Interviewer: The target is the ferredoxin subunit of a nitrite reductase or ring-hydroxylating dioxygenase from Parapedobacter, possibly just one domain of it.

Target sequence: MKKAVTYLFAFTAFLVPVSCKKGGCNVVDYRPFNTTISLVEFSELLLLMQPVALGAERGGIAGLIVMQVSDREYVAFDRCSTVNPGKRCAVELEGDGPVAVDPCSGAKYILTNGSPSAIAECPLRPYYVRRNGDILIVSN

Starting nanobody, numbered sequentially like the target: QVQLQESGGGLVQAGGSLRLSCAVSGILISNYVMYWYRQAPGKQRELVAIILTDGEALYADSAKGRFTISRDNTKNTVYLQMDNLKPEDTAVYYCNARNVLGRYWGQGTQVTVSS

Predicted complex (target, then binder):
């Protein structure tokens, strides 16, 4: 003679998604490309510290930013924001200085080396660039 | 006061030649990248040629092999030699000076190429 009282306790385990991506700053997808950019067409690139923003049809995940940082030495970055990079929000040039801003998050980047200056933790993904005559060759 | 003054335009028959000059005052062109642009009626202004401070020249495809940009820093003057002219080269030609601190335009000179 034992009355078993069965308490059915529904544990709704709301797993709070604790998703911390650990590791380095390889957060922008890899897509192989090799492209050329005319220095006649984009003559801003003949001046120091005058960045040019290009669409994704030219390469990268979200397009390219290219700039001359010293005599005939160039930098190139993917425009894909490193804040929530799966959205592929393209950073835009801001103001007169060599600064880019992600319009989705407000993250900012210094274009001399791609370093984050606001909000983002990772720099913009850099690409190889070299000058050959009147073109730049940009690749990963 | 900076002034860029183009000269040397005019009427020429197809296949002929012209030499444009851009005399500059108020700046030293040795510190500037120098440009020639052109604008035909109803069209956007387009780049023709570039000469860097070290004398390296670059050309739009329409100008390659026919036009030569040069600079004379002692005369503070930039030139555009135009050979084998075609009716489609008819435009107002503008000189432009740029560096990181400023940019300046000339008023333009008319080039008309008759067939």
């Amino acid at each position: 003679m034992k009355k078993a009282v069965t308490y059915l306790f529904a544990f709704t385990a709301f797993l709070v998604p604790v998703s911390c991506k650990k590791g380095g700053c390889n957060v922008v997808d890899y897509r192989p490309f090799n492209t050329t950019i005319s220095l006649v067409e984009f003559s801003e690139l003949l001046l120091l510290m005058q960045p040019v923003a290009l669409g994704a049809e030219r390469g990268g995940i979200a397009g390219l930013i290219v700039m001359q940082v010293s005599d005939r030495e160039y930098v190139a970055f993917d425009r894909c924001s490193t804040v929530n990079p799966g959205k592929r929000c393209a950073v835009e040039l801001e103001g007169d200085g060599p600064v880019a801003v992600d319009p989705c998050s407000g993250a900012k980047y210094i274009l001399t080396n791609g370093s984050p200056s606001a909000i983002a933790e990772c720099p913009l993904r850099p690409y190889y660039v070299r000058r050959n005559g009147d073109i730049l060759i940009v690749s990963n | 006061q900076v002034q860029l003054q183009e000269s040397g335009g005019g009427l020429v028959q197809a296949g002929g030649s012209l030499r444009l000059s851009c005399a500059v005052s108020g700046i030293l062109i040795s510190n500037y990248v120098m440009y020639w642009y052109r604008q035909a009626p109803g069209k956007q202004r387009e780049l023709v040629a570039i000469i860097l401070t070290d004398g390296e020249a670059l050309y739009a495809d329409s100008a390659k092999g026919r036009f030569t940009i040069s600079r004379d820093n002692t005369k503070n003057t930039v030139y555009l030699q135009m050979d084998n002219l075609k009716p489609e080269d008819t435009a107002v030609y503008y000189c432009n000076a740029r560096n990181v601190l400023g940019r300046y335009w000339g008023q333009g000179t008319q080039v008309t190429v008759s067939s």

Designer: Every structure here, and every gain, loss or unchanged result, is a computed estimate rather than a measurement.

Interviewer: The first trial puts Glu56Leu and Leu58Tyr into the nanobody's CDR2. What do the original residues touch?

Designer: Glu56 forms salt bridges with the target's Arg72 and Arg131, and Leu58 rests against target Val40, Leu46 and Asp134. The variant is expected to be a much weaker binder, and it has no reliable placement on the target. Leucine cannot pair with arginine, and tyrosine may be too bulky, but the two effects can't be separated. The starting design remains the running best.

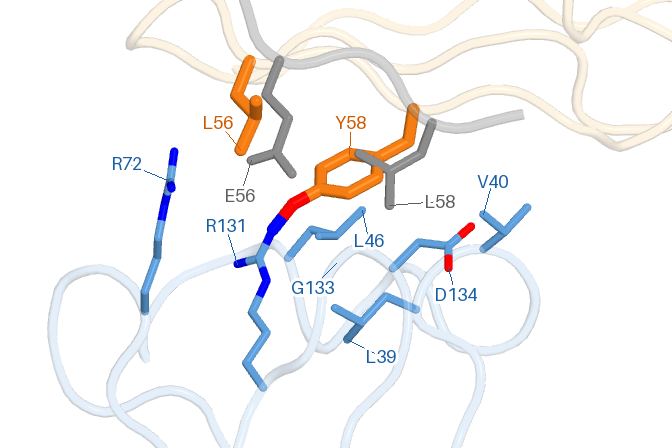
Glu56Leu and Leu58Tyr with target Val40, Leu46, Arg72, Arg131 and Asp134, showing old side chains in gray, new ones in orange and target residues in blue. Throughout, dashed lines are the polar contacts of just the one model drawn; the text goes by what most predictions agree on, which may be fewer bonds.

Interviewer: What about Val33Leu in CDR1 with Leu101Tyr in CDR3?

Designer: Val33 lies against target Leu47, while Leu101 has no consistent contact. The modelled interaction gets much stronger, so both mutations enter the running best. Leu33 reaches target Leu46 as well as Leu47, and Tyr101 still finds no regular partner. Elsewhere, the nanobody's Tyr35 now nestles against target Ser43 and hydrogen-bonds to it, though its Leu58 loses target Val40. A longer side chain at 33 plausibly covers the hydrophobic patch better, but neither mutation is tested alone.

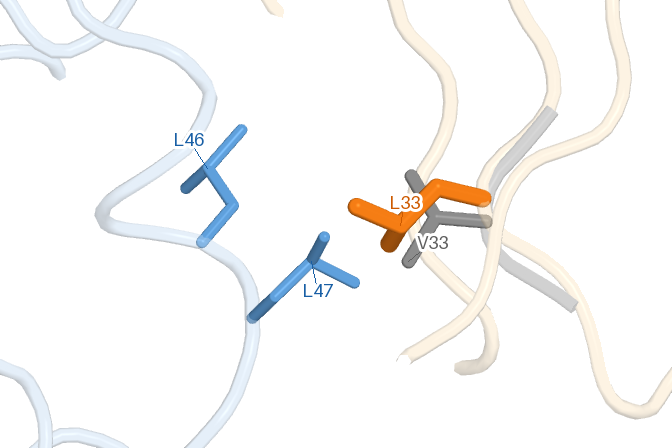
Val33Leu beside target Leu46 and Leu47.

Interviewer: How do Arg98Lys and Asn99Thr fare in CDR3?

Designer: Arg98 leans on target Leu47, which Asn99 only grazes. This pair scores far below the running best. Lys98 keeps the contact and the positive charge, while Thr99 has no lasting contact. Such small differences don't explain so large a drop.

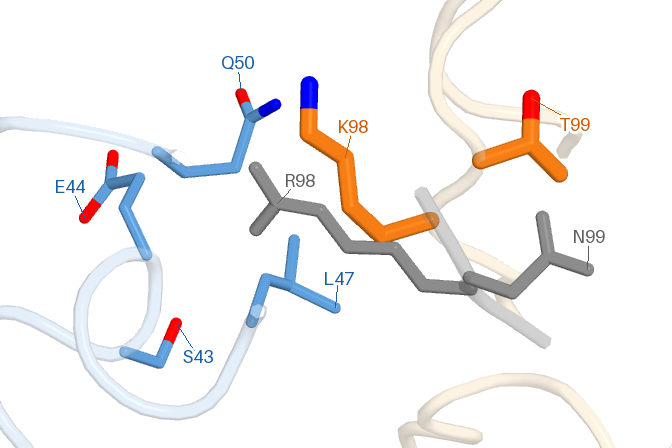
Arg98Lys and Asn99Thr near target Ser43, Glu44, Leu47 and Gln50.

Interviewer: And Ile50Leu with Glu56Pro, both in CDR2?

Designer: Ile50 sits against target Leu46, and Glu56 pairs with target Arg72 and Arg131. The mutations are expected to reduce affinity sharply, and the arrangement of the complex becomes uncertain. Proline removes the charge and restricts the backbone, while leucine moves the side chain's branch point. Either could upset the fit.

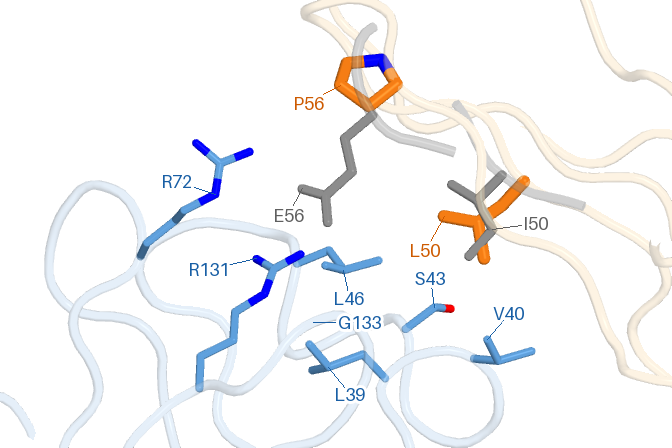
Ile50Leu and Glu56Pro with target Leu46, Arg72 and Arg131.

Interviewer: What happens with Tyr35Phe and Arg98Thr?

Designer: Tyr35 contacts target Ser43 and hydrogen-bonds to it, and Arg98 lies along target Leu47. The modelled interaction gets much weaker. Phe35 still meets the serine but has no hydroxyl for the bond, and the short Thr98 hardly reaches the leucine. Both losses may contribute.

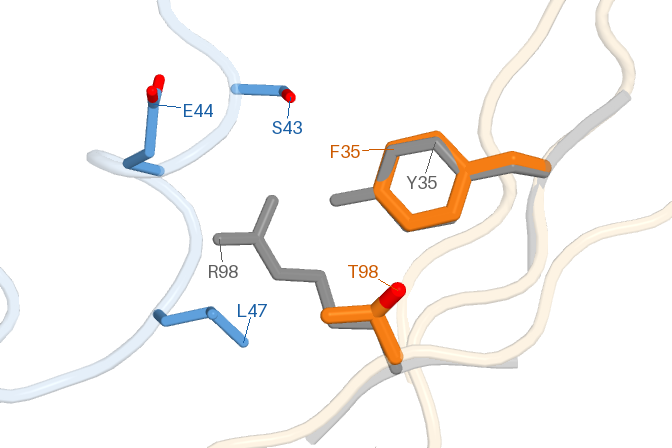
Tyr35Phe and Arg98Thr near target Ser43, Glu44 and Leu47.

Interviewer: Suppose the nanobody takes Leu33Ser and Ile50Glu.

Designer: Both original residues touch target Leu46, and Leu33 also covers target Leu47. The result is expected to be a far weaker binder, with no dependable docking position. A small polar residue and a charged one are probably poor partners for leucines, since burying them strips away water without offering hydrogen bonds in return.

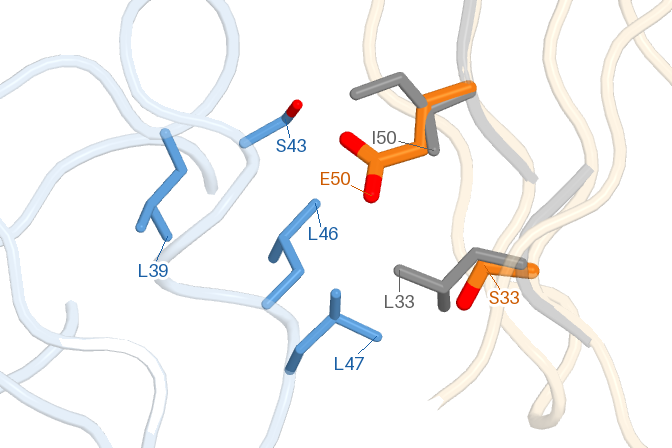
Leu33Ser and Ile50Glu, laid onto the earlier design's pose, near target Leu46 and Leu47.

Interviewer: And Leu33Phe with Ile50Trp at those same positions?

Designer: These again replace the side chains covering the target's Leu46 and Leu47. The variant scores far below the running best, and its position on the target is unresolved. Hydrophobic character alone seems insufficient, perhaps because two large, rigid aromatic groups crowd a space suited to aliphatic ones.

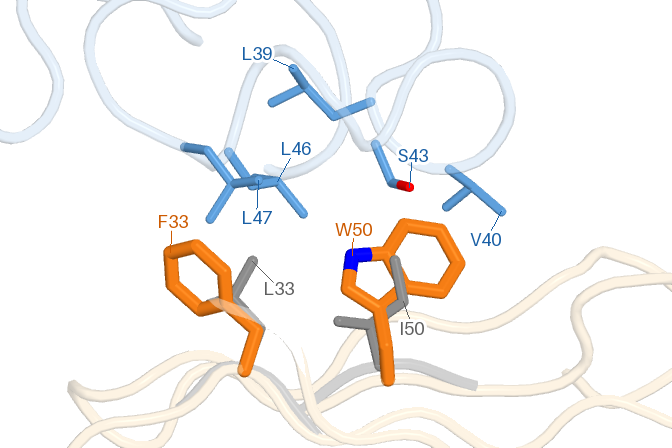
Leu33Phe and Ile50Trp, laid onto the earlier design's pose, near target Ser43, Leu46 and Leu47.

Interviewer: Next, Tyr35His with Ile50Leu?

Designer: Tyr35 supplies the hydrogen bond to target Ser43, and Ile50 presses on target Leu46. Together the mutations are expected to reduce affinity greatly. Leu50 keeps its contact, but His35 only brushes the serine. Histidine may be too short to stand in for tyrosine, although a cost from the leucine's different shape can't be excluded.

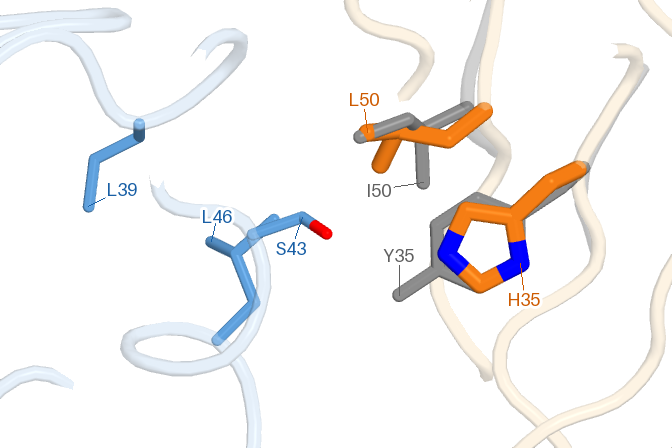
Tyr35His and Ile50Leu with target Leu39, Ser43 and Leu46.

Interviewer: What do Leu28Thr in CDR1 and Thr53Pro in CDR2 do?

Designer: Neither original residue contacts the target consistently. The pair is expected to enhance affinity, and both are carried into the running best. The new residues make no regular contact either, but the nanobody's Leu58 gains target Leu39 and recovers target Val40. The effect therefore looks indirect. Proline might steady CDR2, or threonine might suit its loop better than leucine, and this trial can't tell which.

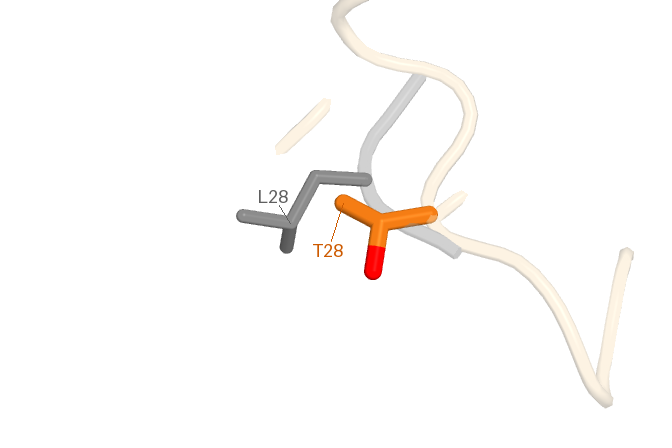
Leu28Thr, with no target residue close enough to be drawn.

Interviewer: How about Glu56Ser and Tyr59Asn?

Designer: Glu56 bridges to target Arg72 and Arg131, while Tyr59 only skims target Val40 and Asp134. The modelled interaction gets far weaker. Ser56 hydrogen-bonds to Arg72 but loses Arg131, and Asn59 stays as peripheral as the tyrosine. A neutral hydrogen bond is probably a poor substitute for the salt bridges, though the mutation at 59 may also matter.

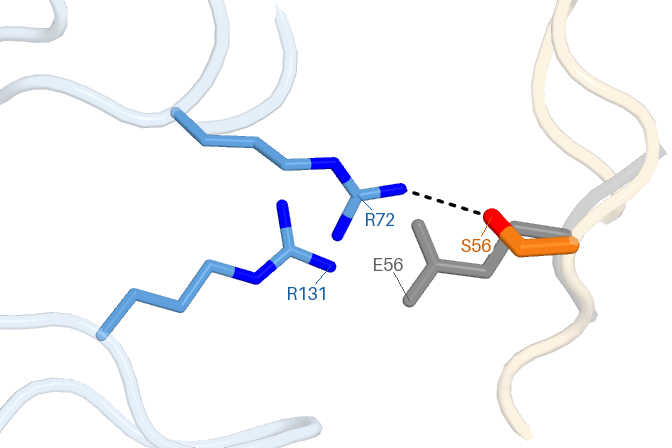
Glu56Ser beside target Arg72 and Arg131.

Interviewer: Then Ile50Thr with Asp54Asn?

Designer: Ile50 meets target Leu46, and Asp54, also in CDR2, forms a salt bridge with target Arg72. This variant is expected to be a much weaker binder, and no trustworthy complex emerges. Each replacement roughly preserves shape, but threonine gives up hydrophobic surface and asparagine gives up charge, so the chemistry likely matters as well.

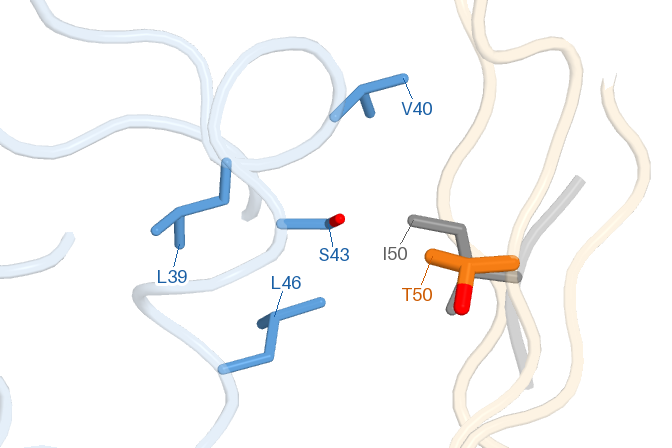
Ile50Thr near target Leu39, Val40, Ser43 and Leu46.

Interviewer: What comes of Tyr35Lys and Glu56Leu?

Designer: Tyr35 holds target Ser43, and Glu56 holds target Arg72 and Arg131. The pair scores far below the running best and lacks a reliable binding position. The mutations remove an aromatic hydrogen-bonding residue and an acid at once, so polar anchors on separate loops are probably lost together.

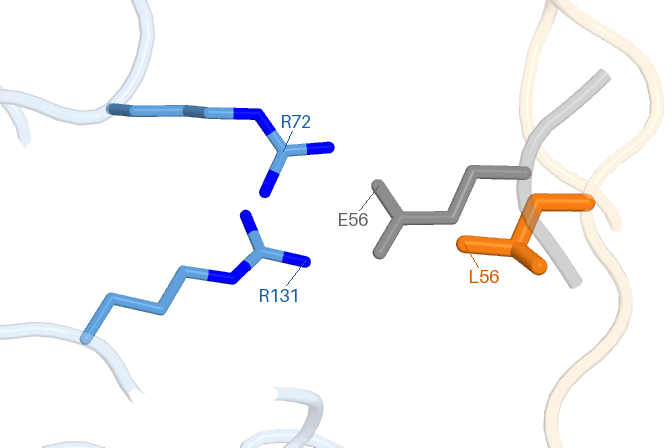
Glu56Leu beside target Arg72 and Arg131.

Interviewer: And Leu52Phe in CDR2 with Arg98Asp?

Designer: Leu52 rests on target Leu46, and Arg98 on target Leu47. The modelled interaction gets much weaker, leaving the nanobody's placement in doubt. Aspartate reverses the charge and lacks the long stem that arginine can lay against a leucine, while phenylalanine adds bulk. Either might be responsible.

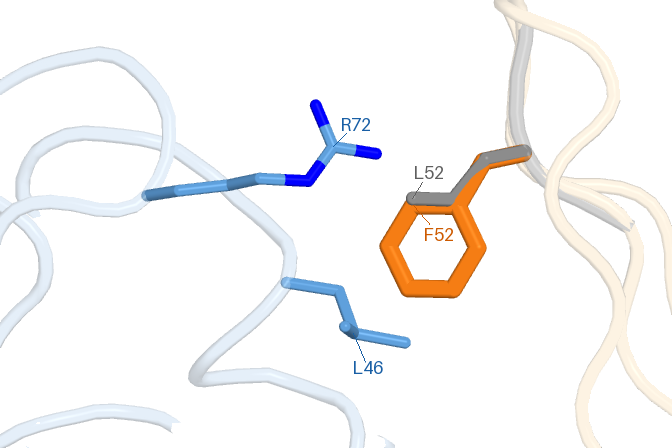
Leu52Phe, laid onto the earlier design's pose, near target Leu46 and Arg72.

Interviewer: What if Leu52Phe is paired with Val100Ile in CDR3?

Designer: Leu52 contacts target Leu46, and in the running best Val100 only brushes target Leu47, Leu48 and Gln50. This combination is expected to reduce affinity considerably. Phe52 keeps Leu46 and adds target Arg72, while Ile100 remains marginal. However, the nanobody's Tyr35 loses its hydrogen bond to target Ser43, and its Leu58 loses target Leu39 and Val40. The ring may nudge the whole nanobody out of position, though its effect isn't isolated.

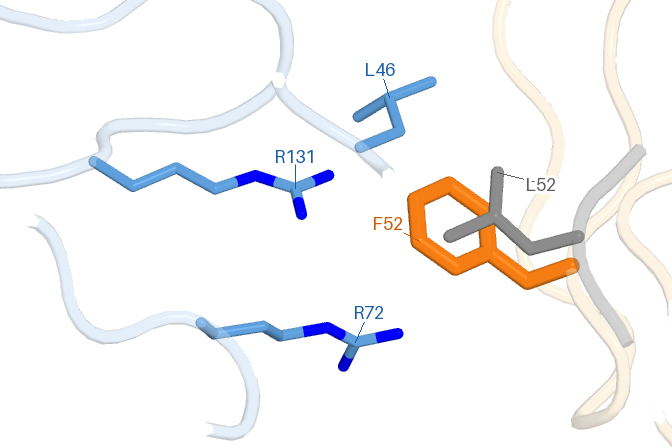
Leu52Phe with target Leu46, Arg72 and Arg131.

Interviewer: How do Glu56Asp and Arg98Gln turn out?

Designer: Glu56 pairs with both target arginines, and Arg98 lies against target Leu47. The variant scores far below the running best. Asp56 keeps the salt bridge to Arg72 but not to Arg131, Gln98 still touches Leu47, and the nanobody's Leu58 loses target Val40. The shorter acid apparently cannot span both arginines, and replacing Arg98 may carry its own cost.

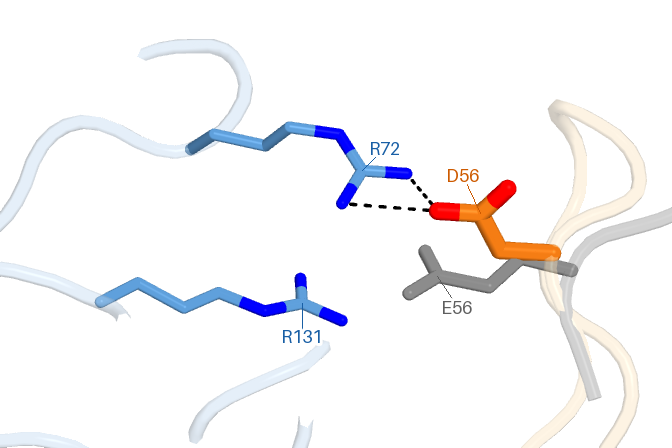
Glu56Asp beside target Arg72 and Arg131.

Interviewer: Which design is best overall?

Designer: The one carrying Val33Leu, Leu101Tyr, Leu28Thr and Thr53Pro. It is expected to be a much stronger binder than the starting nanobody, and its interface is predicted with confidence.

Its sequence: QVQLQESGGGLVQAGGSLRLSCAVSGITISNYLMYWYRQAPGKQRELVAIILPDGEALYADSAKGRFTISRDNTKNTVYLQMDNLKPEDTAVYYCNARNVYGRYWGQGTQVTVSS

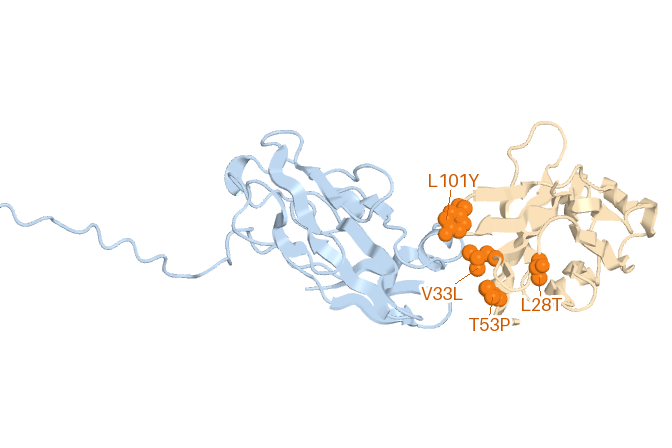
The whole final complex, with the target in pale blue, the nanobody in pale orange and the side chains that differ from the start as orange spheres.

Interviewer: So what does this target want from a binder?

Designer: The predictions favor medium-sized aliphatic side chains over its hydrophobic patch. The nanobody's Leu33, Ile50, Leu52 and Leu58 gather around target Leu46, with Leu33 extending to target Leu47 and Leu58 to target Leu39 and Val40. The nanobody's own framework Leu47 also covers target Val40, and its Arg98 lies against target Leu47.

They also favor well-placed polar partners: Tyr35 for target Ser43, Asp54 for target Arg72, and a full-length glutamate at 56 for target Arg72 and Arg131. Framework Lys64 pairs with target Asp134, though it is never varied.

They argue against aromatic bulk at nanobody positions 33, 50, 52 and 58, polar residues at 33 and 50, neutralizing either acid, shortening Glu56, and replacing Tyr35 or Arg98, even conservatively. Loop positions that don't touch the target appear to offer more freedom. Because every mutation comes in a pair, these preferences are inferences rather than isolated effects.